Client: I have an antibody Fv designed against YhbY, a bacterial RNA-binding protein involved in ribosome assembly.

Target: MDELEGFQRRHLRSLAHPLRPVVMIGKEGLTEAVLAKTDQELLAHELIKVRFGDWKEEKRALLAEMAEKLLAEVVGVVGHVGILFRQNREPKKRKIRVPARPRAQAGRAGGGGGAGS

Starting Fv: VH: QVQLVQSGAEVKKPGASVKVSCKASGYTFTHYVISWVRQAPGQGIEWMGWISARSGRTNYAQKVQGRVTMTTDRSTSTAYMDLRSLRSDDTAVYYCARHLLYIPPFLWEEELRWVWGQGTTVTVSS VL: DVVMTQSPLSLPVTLGQPASISCRSSQSLQDGLGSNGLNWFQQRPGQSPRRLIYKVSERDSGVPDRFSGSGSGTDFTLKISRVEAEDVGFYYCMQDLNGTYTFGGGTKVEIK

The predicted pose of the binder on its target:
């Protein structure tokens, strides 16, 4: 999966809105158990929410570390909830469609600015 | 097939800089980090740092902090290591390696494996 | 910084006999669930390094089962149950605590 573009992140954020957090970051931070749980949830759902019950001042740094370790993308942060996405590698197992970039159009249609020409 | 191909040998004088390249192929470049290590003649392996191809974040070994800059070019799937203010004790074979920072339980075996470049000899002599 | 100390520095072995290499860290490599970020690498003469073991005891794909790792906290061991000619070379432990890596000084394994 290639790196997400801004419009793709916005799309995924909208899909994440009704989701409940499935991972909690407590006092012990990013433990092996937290990383393993997050990996399992990403495999199952592709798009998940992570709640920061502790480490709230560091949430963006911890979320970035999770994403790098788990080969996931940070989609956004809302309050003390981070949003992660990792597409399944096998296309037939994918649950979340990521919109494609429109191809560049051949040439510009029309003339200069306006009909007065 | 996953492959890392490094730039050729370099001979430098003390005080100069060297920039070694590491061109990656056969995998999704932005899914991994690239570590750089070095091995002086007859010596062990010394880790110099890694760079995330996804984010551009770096983590440098304290011994080379301030003298090293690691970068990537995603359009060419190439990692670079720039070492400045060279000294004779920087003479070594430099290796790049592609690897993961965390090993999840459900990844393919080939993705877990460290993949190494062939090495680049840098000789620093007056 | 975490310092990794290996022993012995040189290990002459007889073919078919076991070999054991020790690695000590200056601080515990254990995380909150008892996991340890300790890896073992092999470097055969004239070759790039190859990881053999990760997470103390997990063998990488294609690594023969005669290689095993054990240990916890600050003390770790790599064992070769029966040394073969292809096992000649250098062996390095490496810690990966907190995303900063440190290699041990290495152990040369050679056939006597």
């Amino acid at each position: 999966m290639d790196e997400l573009e801004g419009f793709q992140r916005r799309h995924l954020r909208s899909l994440a809105h009704p989701l409940r957090p499935v991972v909690m970051i407590g006092k012990e931070g990013l433990t092996e158990a937290v990383l393993a749980k997050t990996d399992q949830e990403l495999l199952a759902h592709e798009l998940i929410k992570v709640r920061f019950g502790d480490w709230k001042e560091e949430k963006r740094a911890l979320l970035a570390e999770m994403a790098e370790k788990l080969l996931a993308e940070v989609v956004g942060v809302v309050g003390h909830v981070g949003i992660l996405f990792r597409q399944n590698r096998e296309p037939k197992k994918r649950k979340i469609r990521v919109p494609a970039r429109p191809r560049a159009q051949a040439g510009r249609a029309g003339g200069g600015g306006g009909a007065g020409s | 097939q996953v492959q890392l191909v490094q730039s050729g040998a370099e001979v430098k004088k003390p005080g100069a800089s060297v920039k070694v390249s590491c061109k990656a192929s056969g995998y999704t470049f932005t899914h991994y980090v690239i570590s750089w290590v070095r091995q002086a003649p007859g010596q062990g392996i010394e880790w110099m740092g890694w760079i995330s191809a996804r984010s551009g974040r770096t983590n440098y070994a304290q011994k080379v902090q301030g003298r090293v800059t690691m970068t990537t070019d995603r359009s060419t799937s190439t990692a670079y290591m720039d070492l400045r203010s060279l000294r004779s004790d920087d003479t070594a074979v430099y290796y790049c390696a592609r690897h993961l920072l965390y090993i999840p339980p459900f990844l393919w075996e080939e993705e877990l494996r460290w993949v190494w470049g062939q090495g680049t000899t840098v000789t620093v002599s007056s | 910084d975490v310092v990794m100390t290996q022993s012995p520095l040189s290990l002459p072995v007889t073919l078919g006999q076991p070999a054991s290499i020790s690695c000590r860290s200056s601080q515990s490599l254990q995380d909150g669930l008892g996991s340890n970020g300790l890896n073992w690498f092999q470097q055969r003469p004239g070759q790039s390094p190859r990881r053999l073991i990760y997470k103390v005891s997990e063998r990488d794909s294609g690594v023969p089962d005669r290689f095993s790792g054990s240990g916890s906290g600050t003390d770790f061991t790599l064992k070769i149950s029966r040394v073969e000619a292809e096992d000649v070379g250098f062996y390095y432990c490496m810690q990966d605590l907190n995303g900063t890596y440190t290699f041990g000084g290495g152990t040369k394994v050679e056939i006597k």

How does it sit?

Consultant: The predictions cannot place it reliably on the target. All structures and outcomes here are computed, not measured. Residues are numbered sequentially along each chain, and each step is compared with the parent, the best design so far.

Client: What about heavy-chain Pro105 to Leu, in CDR-H3?

Consultant: Without a settled pose, the proline has no dependable contacts. The substitution ranks far higher and becomes the parent. Leu105 lies against target Asp39, Gln40 and Leu43, and its backbone hydrogen-bonds to Asp39. Leucine offers a larger nonpolar side chain and a backbone NH that proline lacks, and either may help seat the loop.

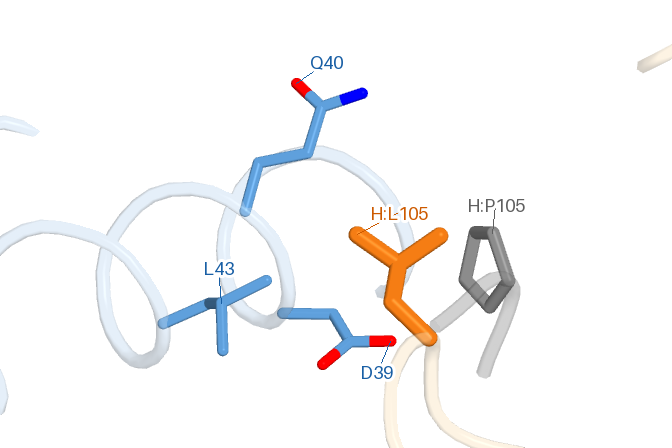
Heavy-chain Pro105 to Leu, with the old side chain gray, the new one orange, and target Asp39, Gln40 and Leu43 blue. Only one of the repeated predictions is pictured each time, with dashes for its possible hydrogen bonds; the text goes by what most predictions agree on, which may be fewer bonds.

Client: And heavy-chain Ser55 to Asp, in CDR-H2?

Consultant: The serine grazes target Glu68. This one ranks lower. Aspartate puts a negative charge beside that glutamate, so repulsion is the likely cause. Heavy-chain Leu105 also loses its packing on target Gln40 and Leu43.

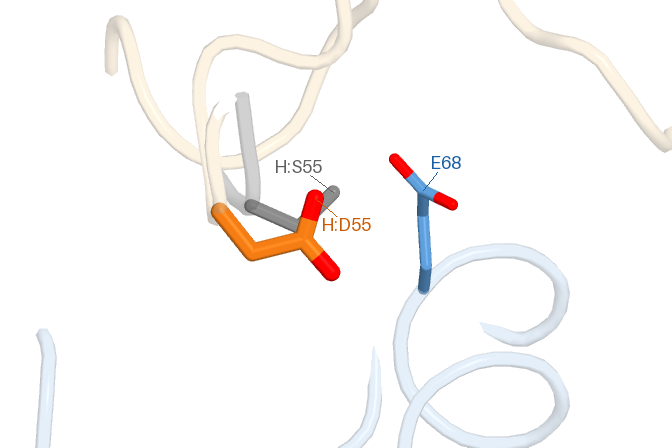
Heavy-chain Ser55 to Asp, beside target Glu68.

Client: Heavy-chain Arg57 to Leu, in the same loop?

Consultant: The arginine forms a salt bridge with target Glu68. With leucine, the design ranks lower. Leu57 finds no lasting contact, and although heavy-chain His31 now meets target Leu71, that apparently cannot replace the charge pair.

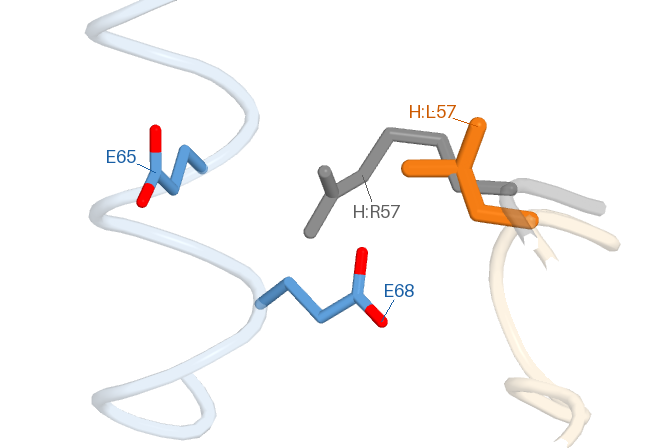
Heavy-chain Arg57 to Leu, with target Glu65 and Glu68.

Client: What does heavy-chain Arg54 to Lys do?

Consultant: This CDR-H2 arginine rests on target Glu68 and hydrogen-bonds to the backbone of Ala72. The ranking is about level, so the parent stays. Lysine keeps the packing and trades the hydrogen bond for a salt bridge with target Glu73. Either long, positive side chain seems to suit this acidic patch.

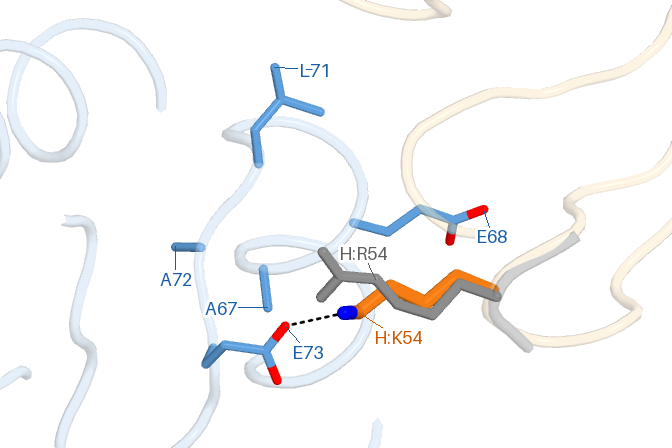
Heavy-chain Arg54 to Lys, near target Glu68, Ala72 and Glu73.

Client: And heavy-chain Leu105 to Gly?

Consultant: The leucine has its backbone bond to target Asp39 and packs against Asp39, Gln40 and Leu43. Glycine ranks far lower, and the pose becomes uncertain again. Glycine also has a backbone NH, so that alone is not enough. Leucine's bulk, or its lower flexibility, probably matters.

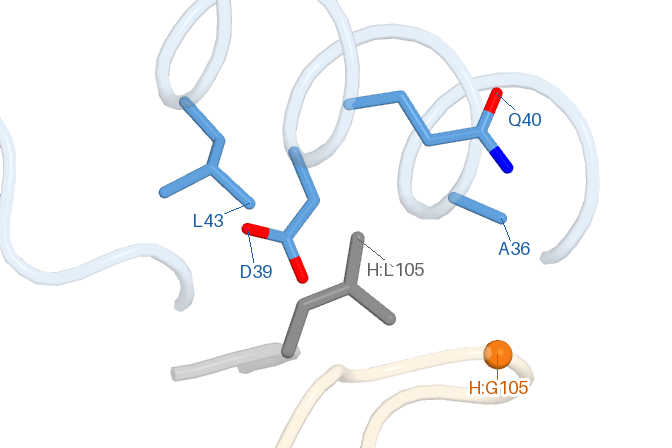
Heavy-chain Leu105 to Gly, laid onto the parent's pose beside target Asp39, Gln40 and Leu43.

Client: How about heavy-chain Ser52 to Arg together with Glu111 to Leu?

Consultant: Ser52, in CDR-H2, hydrogen-bonds to target Glu68, while Glu111, in CDR-H3, forms a salt bridge with target Arg89. The pair ranks far lower. Arg52 bridges to target Glu65 and Glu68 but comes close to the positive Lys69, and Leu111 only brushes Arg89. Among other changes, heavy-chain Arg57 loses its bridge to Glu68. The new charge pairs may simply displace existing ones, but neither substitution can be blamed alone.

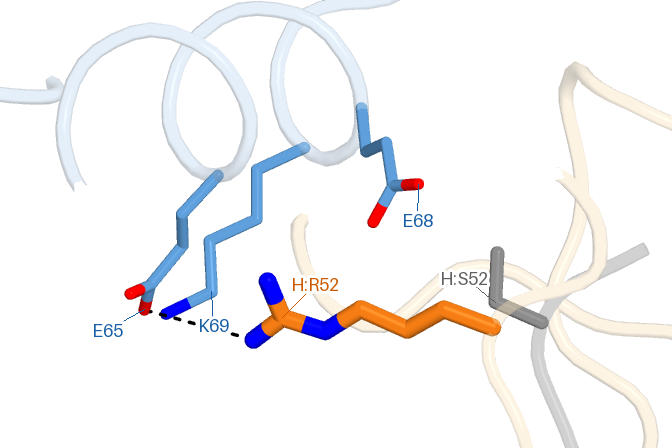
Heavy-chain Ser52 to Arg, among target Glu65, Glu68 and Lys69.

Client: Heavy-chain Pro104 to Glu, in CDR-H3?

Consultant: The proline sits against target Leu70 and Leu71. The variant ranks far lower and has no reliable pose. A charge is probably unwelcome against two leucines, and the loop may also miss proline's rigidity.

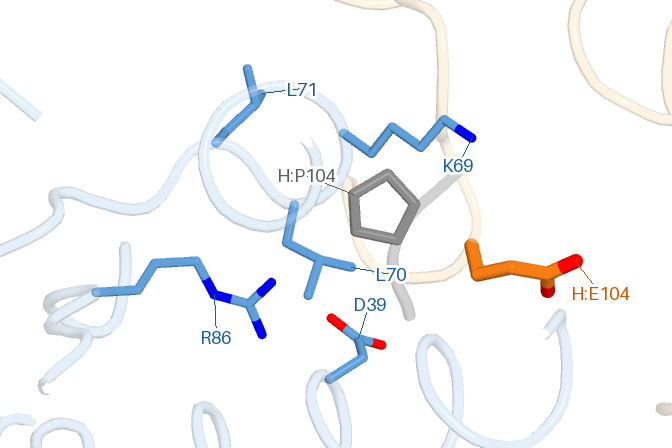
Heavy-chain Pro104 to Glu, near target Asp39, Leu70 and Leu71.

Client: What about heavy-chain Leu100 to Val with Leu107 to Pro?

Consultant: Both are in CDR-H3. Leu100 packs against target Leu71, and Leu107 lightly touches target Leu71 and Arg89. Together they rank lower. Val100 still reaches Leu71, and heavy-chain Phe106 joins it, but Pro107 makes no steady contact and heavy-chain Pro104 leaves both target leucines. The loop may be reshaped, though the two effects cannot be separated.

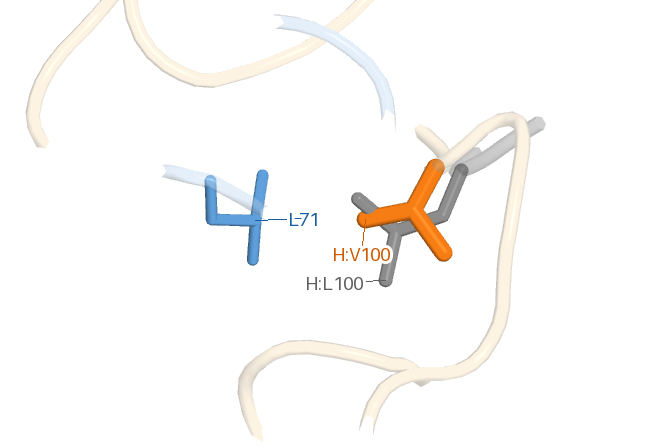
Heavy-chain Leu100 to Val, beside target Leu71.

Client: And heavy-chain Pro104 to Trp?

Consultant: The parent's proline covers target Leu70 and Leu71. Tryptophan ranks far lower. It contacts target Asp39 and Leu70 but misses Leu71. Taken with the glutamate result, this suggests that the site needs proline's compact shape or stiffness, and that being nonpolar is not enough.

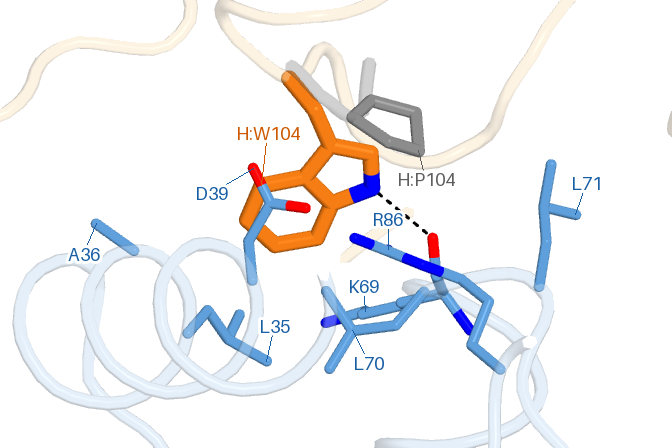
Heavy-chain Pro104 to Trp, with target Asp39, Leu70 and Leu71.

Client: Heavy-chain Val33 to Ala, in CDR-H1?

Consultant: The valine makes only glancing contact with target Glu68. Alanine ranks higher and is carried forward. It has no steady contact itself, but heavy-chain His31 now packs on target Leu71, heavy-chain Arg54 bonds to the backbone of target Ala67, and heavy-chain Ser55 bonds to Glu68. The smaller side chain may let its neighbors settle closer.

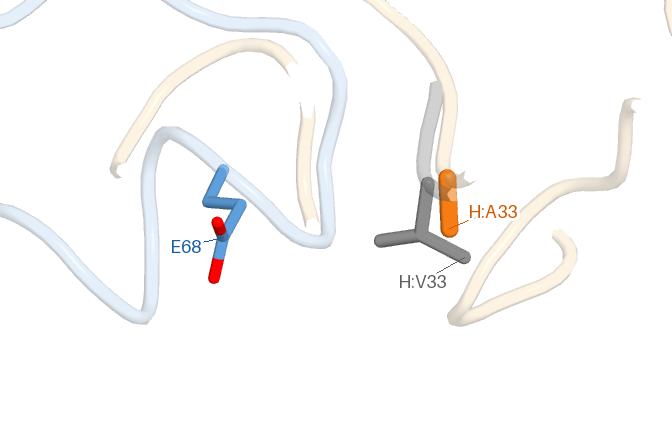
Heavy-chain Val33 to Ala, near target Glu68.

Client: What happens with heavy-chain Arg54 to Ser?

Consultant: The arginine now bonds to the backbones of target Ala67 and Ala72 and rests on Glu68. This step ranks far lower. Serine scarcely reaches Glu68, the pose moves, and heavy-chain Phe106 and Trp108 lose packing around target Arg89 and Glu90. Since lysine is tolerated, length, positive charge or both probably anchor this loop.

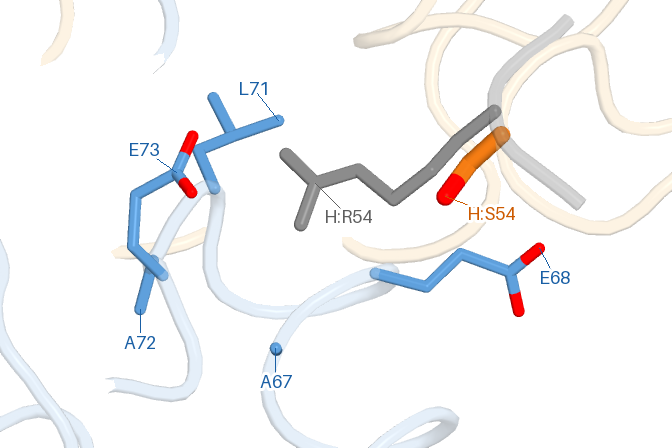
Heavy-chain Arg54 to Ser, with target Ala67, Glu68 and Ala72.

Client: And heavy-chain Arg54 to Lys with Tyr102 to Trp?

Consultant: Arg54 has those same contacts, and Tyr102, in CDR-H3, packs against target Leu35, Lys69 and Leu70. The combination ranks higher, making it the parent. Lys54 packs on target Ala67 and Glu68, bonds to the Ala72 backbone and bridges to Glu73. Trp102 keeps the tyrosine's contacts, adds target Ala36 and Asp39, and hydrogen-bonds to Glu32. Nearby, heavy-chain Phe106 gains target Leu43, while heavy-chain Leu105 stops packing on Asp39 and Gln40.

The larger ring plausibly covers more of this helical surface. Lysine alone makes little difference on an earlier parent, but tryptophan is never tried alone, so the credit belongs to the pair.

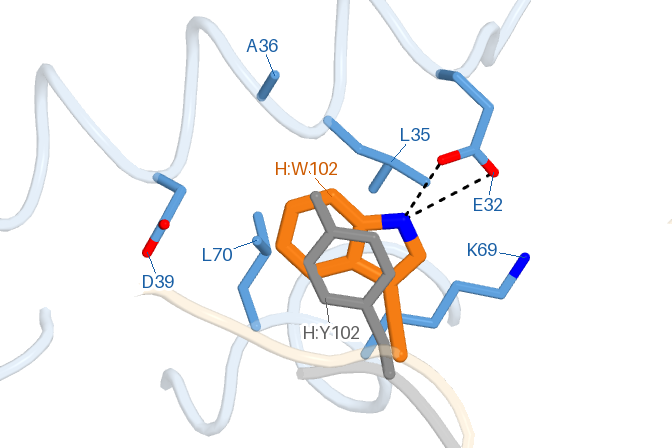
Heavy-chain Tyr102 to Trp, among target Glu32, Leu35, Ala36, Asp39, Lys69 and Leu70.

Client: Light-chain Thr100 to Ile, in CDR-L3?

Consultant: The threonine has no regular contact with the target. The design ranks about the same, and the parent is kept. Isoleucine makes no steady contact either, which likely explains the indifference.

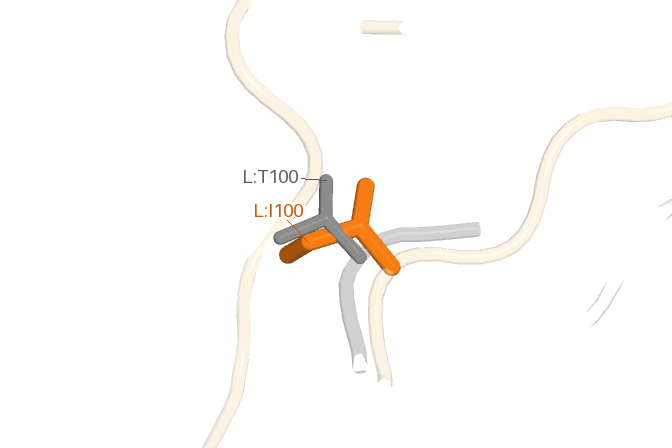
Light-chain Thr100 to Ile, with no target residue close enough to draw.

Client: And heavy-chain Ser52 to Ala?

Consultant: The serine hydrogen-bonds to target Glu68. The ranking hardly moves, so the parent stands. Alanine just skims Glu68, and heavy-chain Lys54 loses its contacts with target Ala67 and Ala72. The serine's bond appears dispensable, perhaps because other residues already engage Glu68.

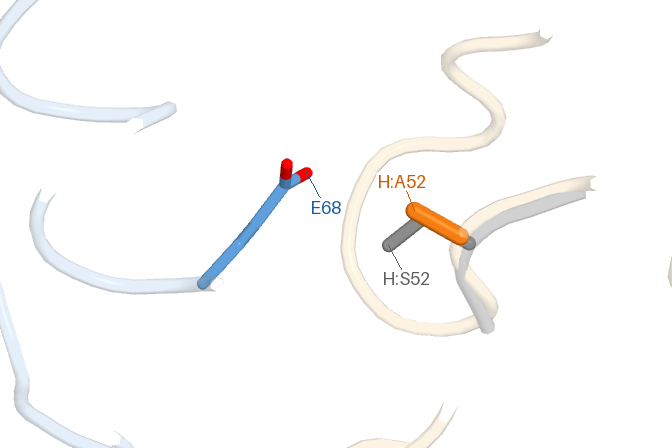
Heavy-chain Ser52 to Ala, beside target Glu68.

Client: Which design is best overall?

Consultant: The one with heavy-chain Val33 to Ala, Arg54 to Lys, Tyr102 to Trp and Pro105 to Leu. It ranks far higher than the start and has a confident predicted interface.

Final Fv: VH: QVQLVQSGAEVKKPGASVKVSCKASGYTFTHYAISWVRQAPGQGIEWMGWISAKSGRTNYAQKVQGRVTMTTDRSTSTAYMDLRSLRSDDTAVYYCARHLLWIPLFLWEEELRWVWGQGTTVTVSS VL: DVVMTQSPLSLPVTLGQPASISCRSSQSLQDGLGSNGLNWFQQRPGQSPRRLIYKVSERDSGVPDRFSGSGSGTDFTLKISRVEAEDVGFYYCMQDLNGTYTFGGGTKVEIK

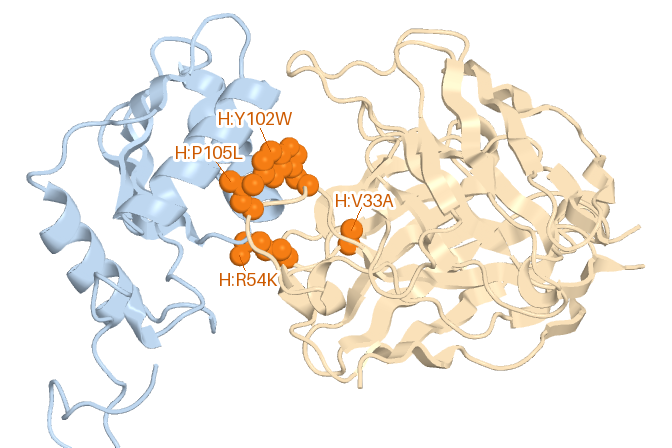
The final complex, with the target pale blue, the binder pale orange and the side chains that differ from the start as orange spheres.

Client: So what does this target want from a binder?

Consultant: The predictions favor a heavy chain that serves two surfaces. Against target Leu35, Leu43, Leu70 and Leu71, they favor well-fitted nonpolar residues in CDR-H3: leucine at 100 and 105, proline at 104, and a large aromatic at 102, with tryptophan in the best design. Against target Glu65, Glu68 and Glu73, they favor long, positive side chains in CDR-H2: arginine or lysine at 54 and arginine at 57. Small alanine is preferred to valine at heavy-chain 33, and heavy-chain Glu111 pairs with target Arg89, though its value is not isolated.

They disfavor negative charge beside Glu68, a short side chain at heavy-chain 54, charge or bulk at 104, and glycine or proline at 105. Extra salt bridges do not guarantee better predicted binding when existing contacts are lost.